The starting design is a nanobody modelled against a Roadblock/LAMTOR2 domain-containing protein from Archaeoglobales. Its CDR3 pairs with a target strand, backbone to backbone, while CDR1 and CDR2 rest against a helix. All structures and binding effects here are computed, not measured.

Target sequence: MLSRIYQILSILDDPSLIFIGVFRIDGDPILVRCKDKIILLKIVDWLDGHIKASLDMIVAEELGEIGTKFKDLFVRLVPLSKTLVLVMIANEEMSLYKFEMDISSLRSALS

Starting nanobody: QVQLVESGGGLVQAGGSLRLSCAASGFTGDIIRSGWYRQAPGKEREFVAAITTYGGSTYYADSVKGRFTISRDNAKNTVYLQMNSLKPEDTAVYYCAVLADPDSDTVEAIMYWGQGTQVTVSS

Structure prediction before any mutation:
Amino acid sequence: MLSRIYQILSILDDPSLIFIGVFRIDGDPILVRCKDKIILLKIVDWLDGHIKASLDMIVAEELGEIGTKFKDLFVRLVPLSKTLVLVMIANEEMSLYKFEMDISSLRSALS
Amino acid sequence: QVQLVESGGGLVQAGGSLRLSCAASGFTGDIIRSGWYRQAPGKEREFVAAITTYGGSTYYADSVKGRFTISRDNAKNTVYLQMNSLKPEDTAVYYCAVLADPDSDTVEAIMYWGQGTQVTVSS
């Protein structure tokens, strides 16, 4: 399982992303990666206060994703499977949408 | 070698209190977030509480708000769960979990799990 999570993050390893992580759909982090340790600490603190409500909405409404902001950063939450969600954060909103074919492939592989 | 060691579990009567401890050792990188989870027999593991290193913010499951308190001792690298007003439905194996950087040179963090400690609340 963990090696598969590392593979997911390596596919999405792009300098335009500040933060990328794989979480369980109930909000538990599995593996996260960030450009900088100070930013990593701040993002994880913010996510704990916000991620569970967003994921509950995704599950209850069967949403394909949720987008939001944290200060000047753009946040995208993308279900990959029934149990896994991808969290992506960037300075520019369009940077979060460069990976649509990769996400589609990951969804197929994890289904 | 990374280790998380839980202690403080046991048998207690309803209305009683217990304090769980989780000692973290062997981490060369930073601890980002510490938390407690629980699993009753035949049920899925559920989130109980978390505390983040940045800001010291605390988060709780609705079922335990007002009864449980998570805290940290940074000097001892230990996280605590104070459980008050215990109910039979709190009976479970309690797991410590820590999101931590596996070494000081990485910008990654991974979730590490303890072995669990049994809490049993009798009526």
């Amino acid at each position: 399982m963990l090696s598969r999570i590392y593979q997911i993050l390596s596919i999405l390893d792009d300098p335009s992303l500040i933060f990328i992580g794989v979480f369980r759909i109930d909000g538990d982090p599995i593996l996260v990666r960030c450009k900088d340790k100070i930013i990593l600490l701040k993002i994880v603190d913010w996510l704990d206060g916000h991620i569970k409500a967003s994921l509950d909405m995704i599950v209850a409404e069967e949403l394909g994703e949720i987008g939001t902001k944290f200060k000047d950063l753009f946040v995208r939450l993308v279900p990959l499977s029934k149990t896994l969600v991808l969290v992506m954060i960037a300075n520019e909103e369009m940077s979060l949408y460069k990976f649509e074919m990769d996400i589609s492939s990951l969804r197929s592989a994890l289904s | 070698q990374v280790q998380l060691v839980e202690s403080g579990g046991g048998l207690v009567q309803a209305g009683g209190s217990l304090r769980l401890s989780c000692a973290a050792s062997g981490f060369t990188g930073d601890i980002i977030r510490s938390g407690w989870y629980r699993q009753a027999p035949g049920k899925e593991r559920e989130f109980v509480a978390a505390i983040t290193t940045y800001g010291g913010s605390t988060y709780y499951a609705d079922s335990v708000k007002g009864r449980f308190t998570i805290s940290r001792d940074n000097a001892k690298n230990t996280v605590y769960l104070q459980m008050n007003s215990l109910k039979p439905e709190d009976t479970a194996v309690y797991y410590c979990a820590v999101l931590a950087d596996p070494d000081s040179d990485t910008v990654e963090a991974i979730m590490y799990w303890g072995q669990g400690t049994q809490v049993t609340v009798s009526s």

Numbering runs sequentially along each chain, and residues are the nanobody's unless marked as the target's. Each variant is made from and compared with the baseline, the best design so far.

## Variant 1

What happens with asparagine in place of Asp30 and isoleucine in place of Ala109?

Prediction: Predicted affinity falls sharply. In CDR1, position 30 only grazes target Lys37 either way. In CDR3, Ile109 keeps the backbone hydrogen bond to target Val32 and adds packing against target Val32 and Leu40, so the contacts alone do not explain the drop.

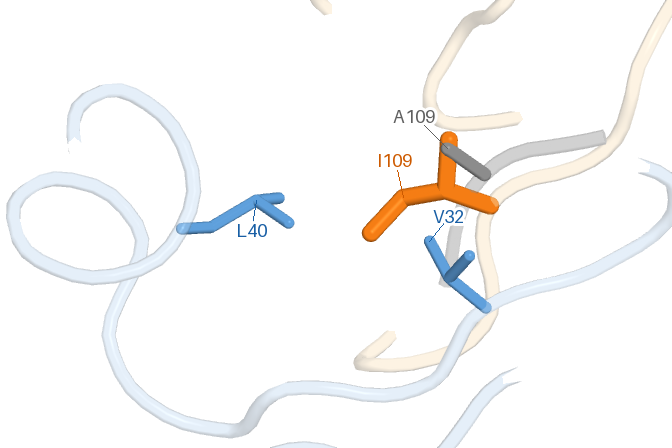
Isoleucine (new, orange) in place of Ala109 (old, gray), beside target Val32 and Leu40 (blue). Dashes in these pictures mark polar contacts in a single prediction; the text goes by what most predictions agree on, which may be fewer bonds.

## Variant 2

How does CDR2 fare with aspartate in place of Ala50 and glutamine in place of Tyr59?

Prediction: The variant is predicted to bind worse. Asp50 brings negative charge near target Asp48, and Gln59 loses tyrosine's hydrogen bond to the backbone of target Asp45. Either could be responsible.

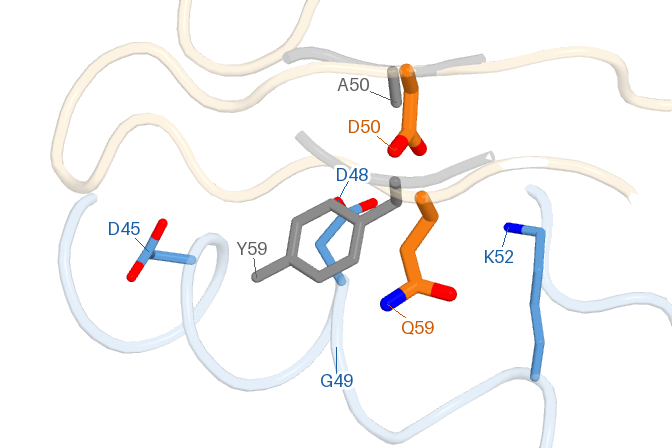
Aspartate in place of Ala50 and glutamine in place of Tyr59, near target Asp45 and Asp48.

## Variant 3

What about tryptophan in place of Arg33 and glutamate in place of Asp103?

Prediction: Predicted affinity is much lower, and the nanobody cannot be placed reliably. In CDR1, Arg33 forms a salt bridge with target Asp48 that tryptophan cannot make. That seems the likelier cause, since Asp103 in CDR3 only brushes target Lys37.

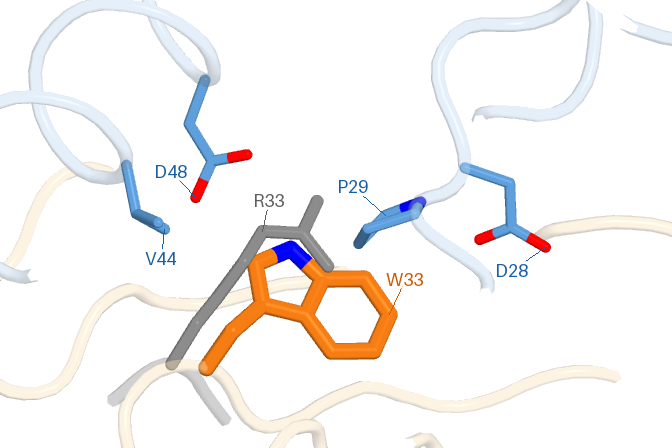
Tryptophan in place of Arg33, near target Pro29, Val44 and Asp48.

## Variant 4

What follows from glutamate in place of Asp30 and tryptophan in place of Val107?

Prediction: Predicted affinity is about the same, so the baseline stays. Glu30 remains peripheral. In CDR3, Trp107 shifts some packing from target Asp36 to target Lys37 but keeps the backbone bond to target Cys34, which may matter more than side-chain size.

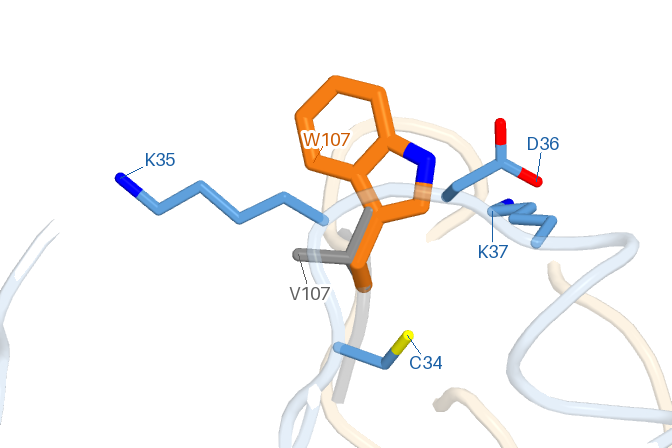
Tryptophan in place of Val107, beside target Cys34, Lys35 and Lys37.

## Variant 5

How does the design respond to lysine in place of Thr52 and methionine in place of Ala109?

Prediction: It is predicted to bind far worse, with no trustworthy arrangement to inspect. In CDR2, compact Thr52 hydrogen-bonds to target Asp45. Lysine may be too long despite its complementary charge, or methionine may crowd the pairing with target Val32.

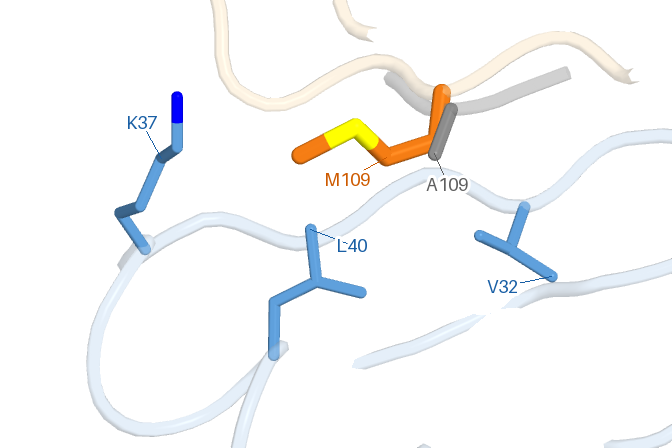
Methionine in place of Ala109, near target Val32 and Leu40.

## Variant 6

What if CDR3 has threonine in place of Val107 and arginine in place of Ile110?

Prediction: Predicted affinity rises, and both edits enter the baseline. Thr107 keeps the backbone bond to target Cys34 but sheds valine's packing. Arg110, like isoleucine, lies against target Leu2 and Leu31. Polar side chains may suit these positions, though no new contact explains the gain.

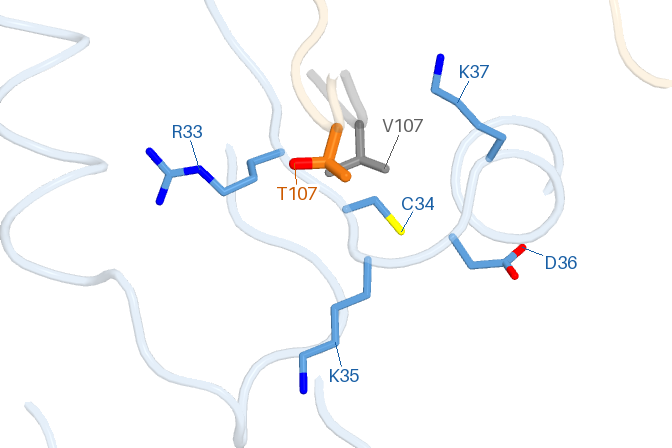
Threonine in place of Val107, beside target Cys34, Lys35 and Asp36.

## Variant 7

What comes of arginine in place of Tyr54 and histidine in place of Leu99?

Prediction: Predicted affinity decreases greatly, and the nanobody's position becomes uncertain. In the baseline, CDR2's Tyr54 covers target Leu41, Lys42 and Asp45, while CDR3's Leu99 meets target Pro29, Val32 and Val44. More polar replacements probably suit this largely hydrophobic packing poorly.

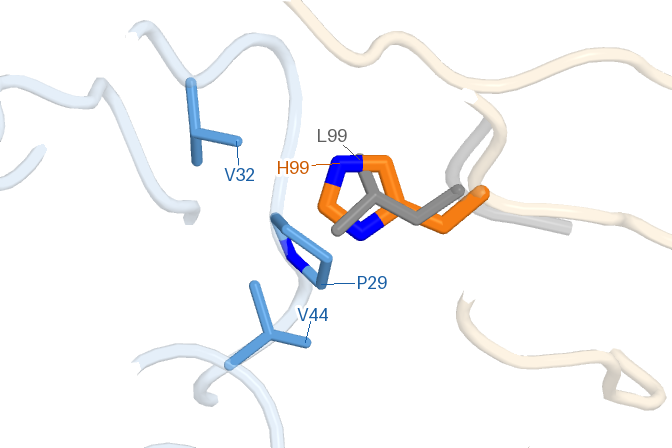
Histidine in place of Leu99, near target Pro29, Val32 and Val44.

## Variant 8

How does CDR3 take tyrosine in place of Thr106 and isoleucine in place of Ala109?

Prediction: The pair is predicted to be harmful. Both add packing, but backbone hydrogen bonds involving target Lys37 and Cys34 disappear. Bulk at 109 again accompanies a loss, suggesting limited room, though it has not been changed alone.

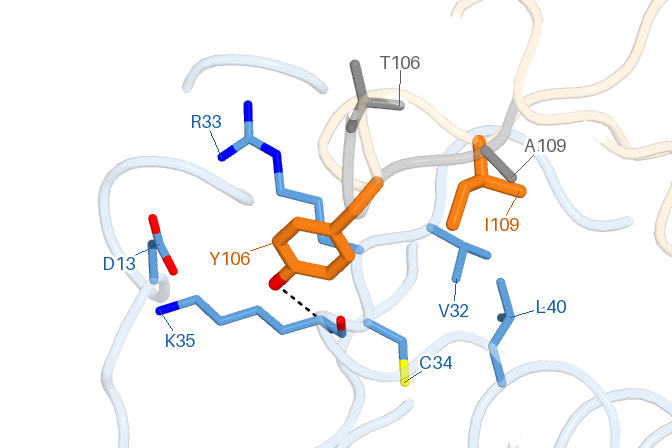
Tyrosine in place of Thr106 and isoleucine in place of Ala109, near target Val32, Cys34 and Leu40.

## Variant 9

What happens with aspartate in place of Ser34 and serine in place of Met111?

Prediction: Predicted affinity is higher, making this the baseline. In CDR3, Ser111 trades methionine's packing on target Pro29 for hydrogen bonds to that residue's backbone and to target Asp28. Framework Arg45 gains a salt bridge with target Asp26. Position 34 in CDR1 has no stable contact either way, but could contribute indirectly.

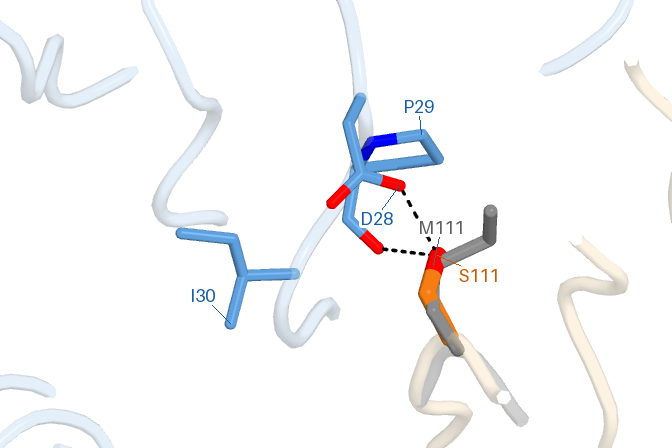
Serine in place of Met111, beside target Asp28, Pro29 and Ile30.

## Variant 10

What about leucine in place of Asp101 and serine in place of Thr106, both in CDR3?

Prediction: Predicted affinity increases, and both edits are carried forward. Leu101 replaces a salt bridge to target Lys37 with packing, plausibly along lysine's hydrocarbon stem. Ser106 gives up a faint contact with that lysine, and Thr53 now meets target Leu41.

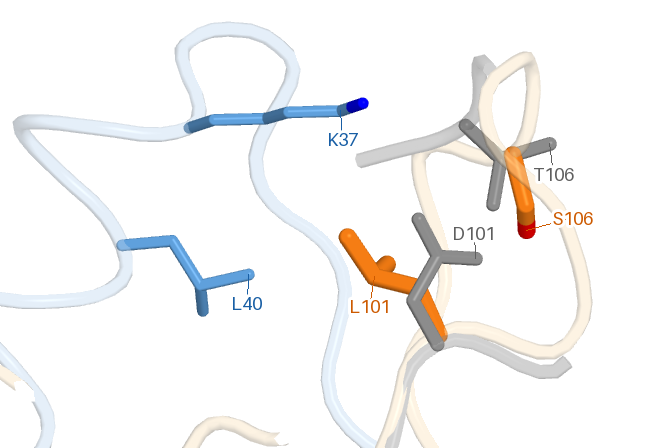
Leucine in place of Asp101 and serine in place of Thr106, near target Lys37 and Leu40.

## Variant 11

What follows from tryptophan in place of Tyr54 and isoleucine in place of Ser111?

Prediction: Predicted affinity falls. Trp54 keeps tyrosine's helix contacts and also reaches target Ile38. However, Ile111 lacks serine's hydrogen-bonding hydroxyl, and Arg45 loses its salt bridge to target Asp26. These polar losses may outweigh the added packing.

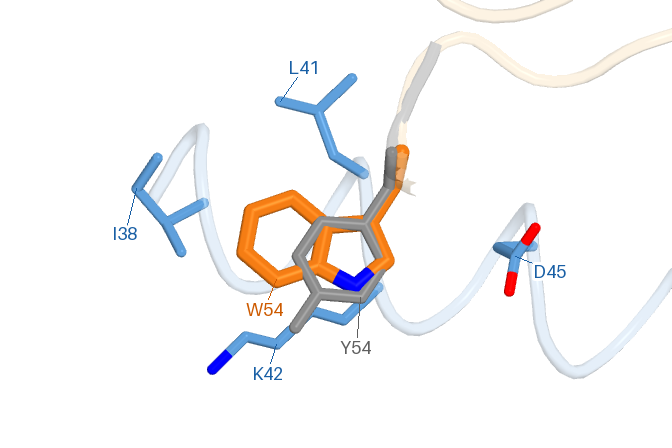
Tryptophan in place of Tyr54, beside target Ile38, Leu41, Lys42 and Asp45.

## Variant 12

How does the design fare with methionine in place of Thr53 and serine in place of Ala109?

Prediction: The pair is predicted to be harmless but no clear help, and is not kept. In CDR2, Met53 loosens the contact with target Leu41. Ser109 preserves the backbone bond to target Val32, consistent with a small residue fitting here.

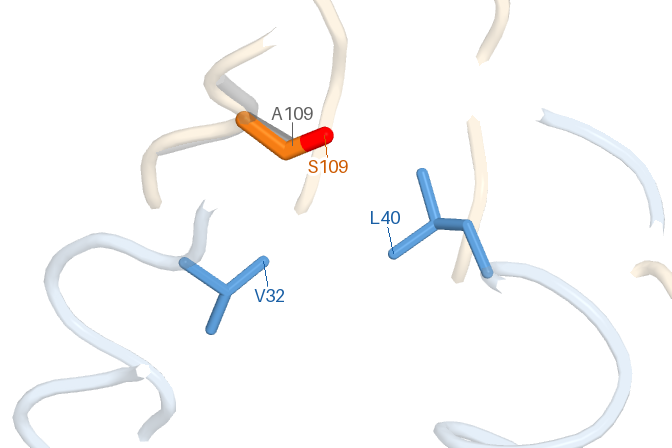
Serine in place of Ala109, beside target Val32 and Leu40.

## Variant 13

What comes of asparagine in place of Arg33 and tryptophan in place of Leu99?

Prediction: Predicted affinity is lower. Shorter, neutral Asn33 reduces the salt bridge with target Asp48 to a hydrogen bond and loses arginine's packing. Trp99 adds contact with target Phe19, but may either fail to compensate or be too bulky itself.

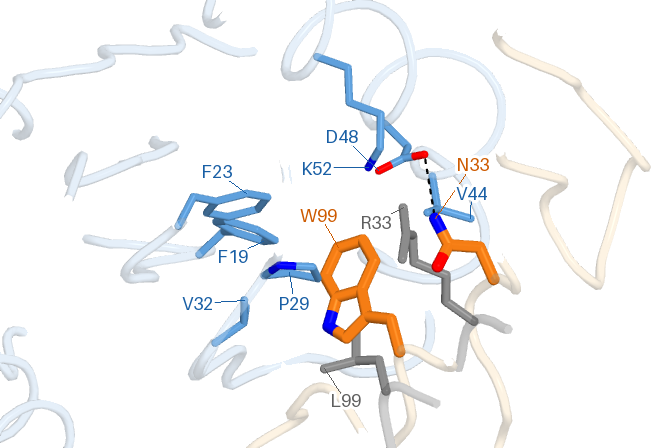
Asparagine in place of Arg33 and tryptophan in place of Leu99, near target Phe19, Val44 and Asp48.

## Variant 14

What if there is arginine in place of Thr52 and aspartate in place of Thr107?

Prediction: This variant is predicted to bind worse. Asp107 gains a salt bridge with target Lys35, but Arg52 loses the hydrogen bond to target Asp45, and neighbouring Thr53 and Tyr54 lose helix contacts. A long side chain at 52 may displace CDR2.

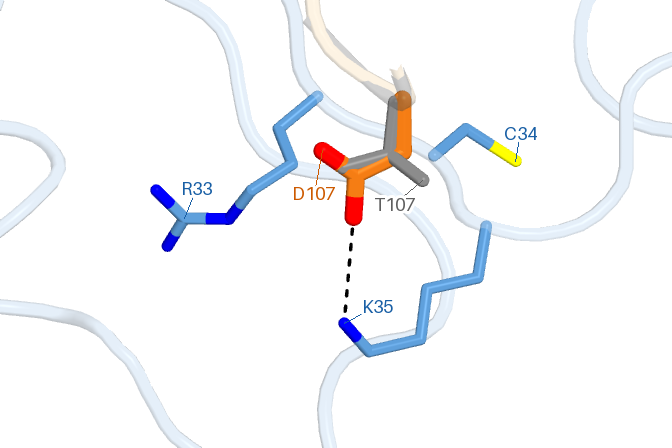
Aspartate in place of Thr107, beside target Arg33, Cys34 and Lys35.

## Variant 15

How does CDR3 respond to proline in place of Leu99 and arginine in place of Ser106?

Prediction: Predicted affinity falls steeply. Pro99 still touches target Pro29 but no longer reaches target Val32 or Val44, and its ring may distort the backbone. Position 106 has no lasting contact either way, making proline the likelier cause.

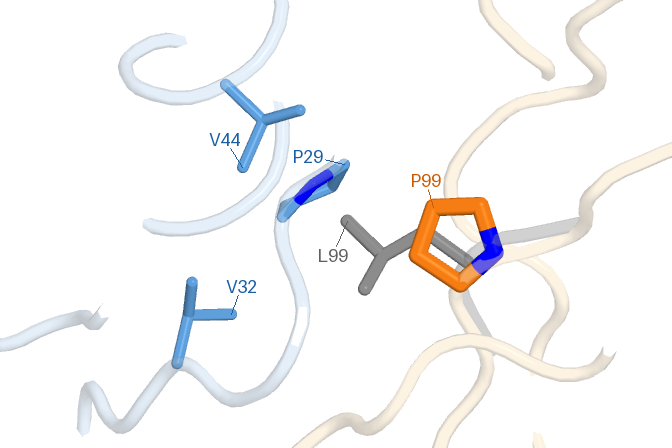
Proline in place of Leu99, near target Pro29, Val32 and Val44.

## Variant 16

What happens with asparagine in place of Tyr59 and leucine in place of Ser111?

Prediction: Predicted affinity decreases. Asn59 bonds to the backbone of target Asp48 but loses tyrosine's packing and its hydrogen bonds to target Asp45. Leu111 retains only the backbone pairing with target Ile30. Losing either hydroxyl could contribute.

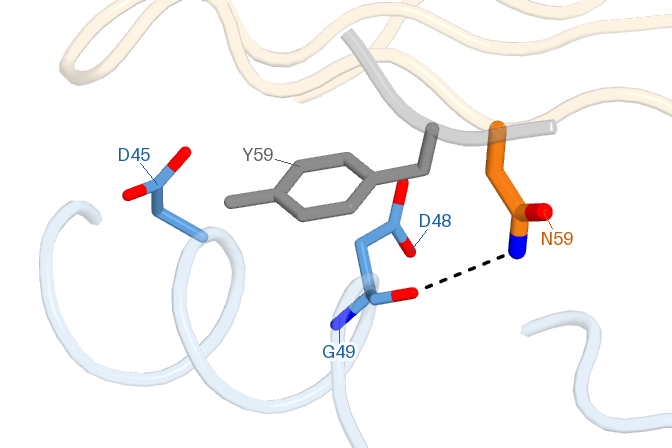
Asparagine in place of Tyr59, beside target Asp45, Asp48 and Gly49.

## What the predictions favor

Variant 10 is the best overall, with a confidently modelled interface and predicted affinity far higher than the start's. It carries Asp34, Leu101, Ser106, Thr107, Arg110 and Ser111.

Final nanobody: QVQLVESGGGLVQAGGSLRLSCAASGFTGDIIRDGWYRQAPGKEREFVAAITTYGGSTYYADSVKGRFTISRDNAKNTVYLQMNSLKPEDTAVYYCAVLALPDSDSTEARSYWGQGTQVTVSS

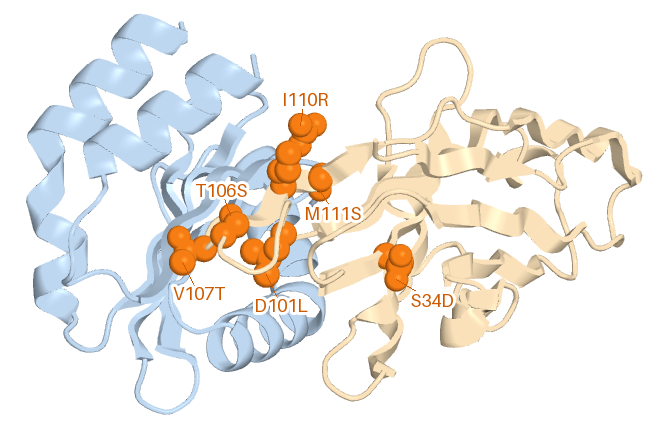
The final complex, with the target pale blue, the nanobody pale orange and the changed side chains as orange spheres.

Because edits come in pairs, preferences at single positions are inferences. Along the target helix, the predictions favor Arg33 for a salt bridge to target Asp48, compact Thr52 and aromatic Tyr59 for hydrogen bonds to target Asp45, and an aromatic ring at 54. In CDR3, they favor Leu99 on the hydrophobic patch of target Pro29, Val32 and Val44, and Leu101 against target Lys37.

Along the target strand, they favor backbone pairing through positions 107, 109 and 111, with Thr107 and Arg110 together, a small residue at 109, and serine at 111 facing target Asp28. They argue against bulk at 109, long basic residues at 52, histidine or proline at 99, hydrophobic residues at 111, and negative charge beside target Asp48.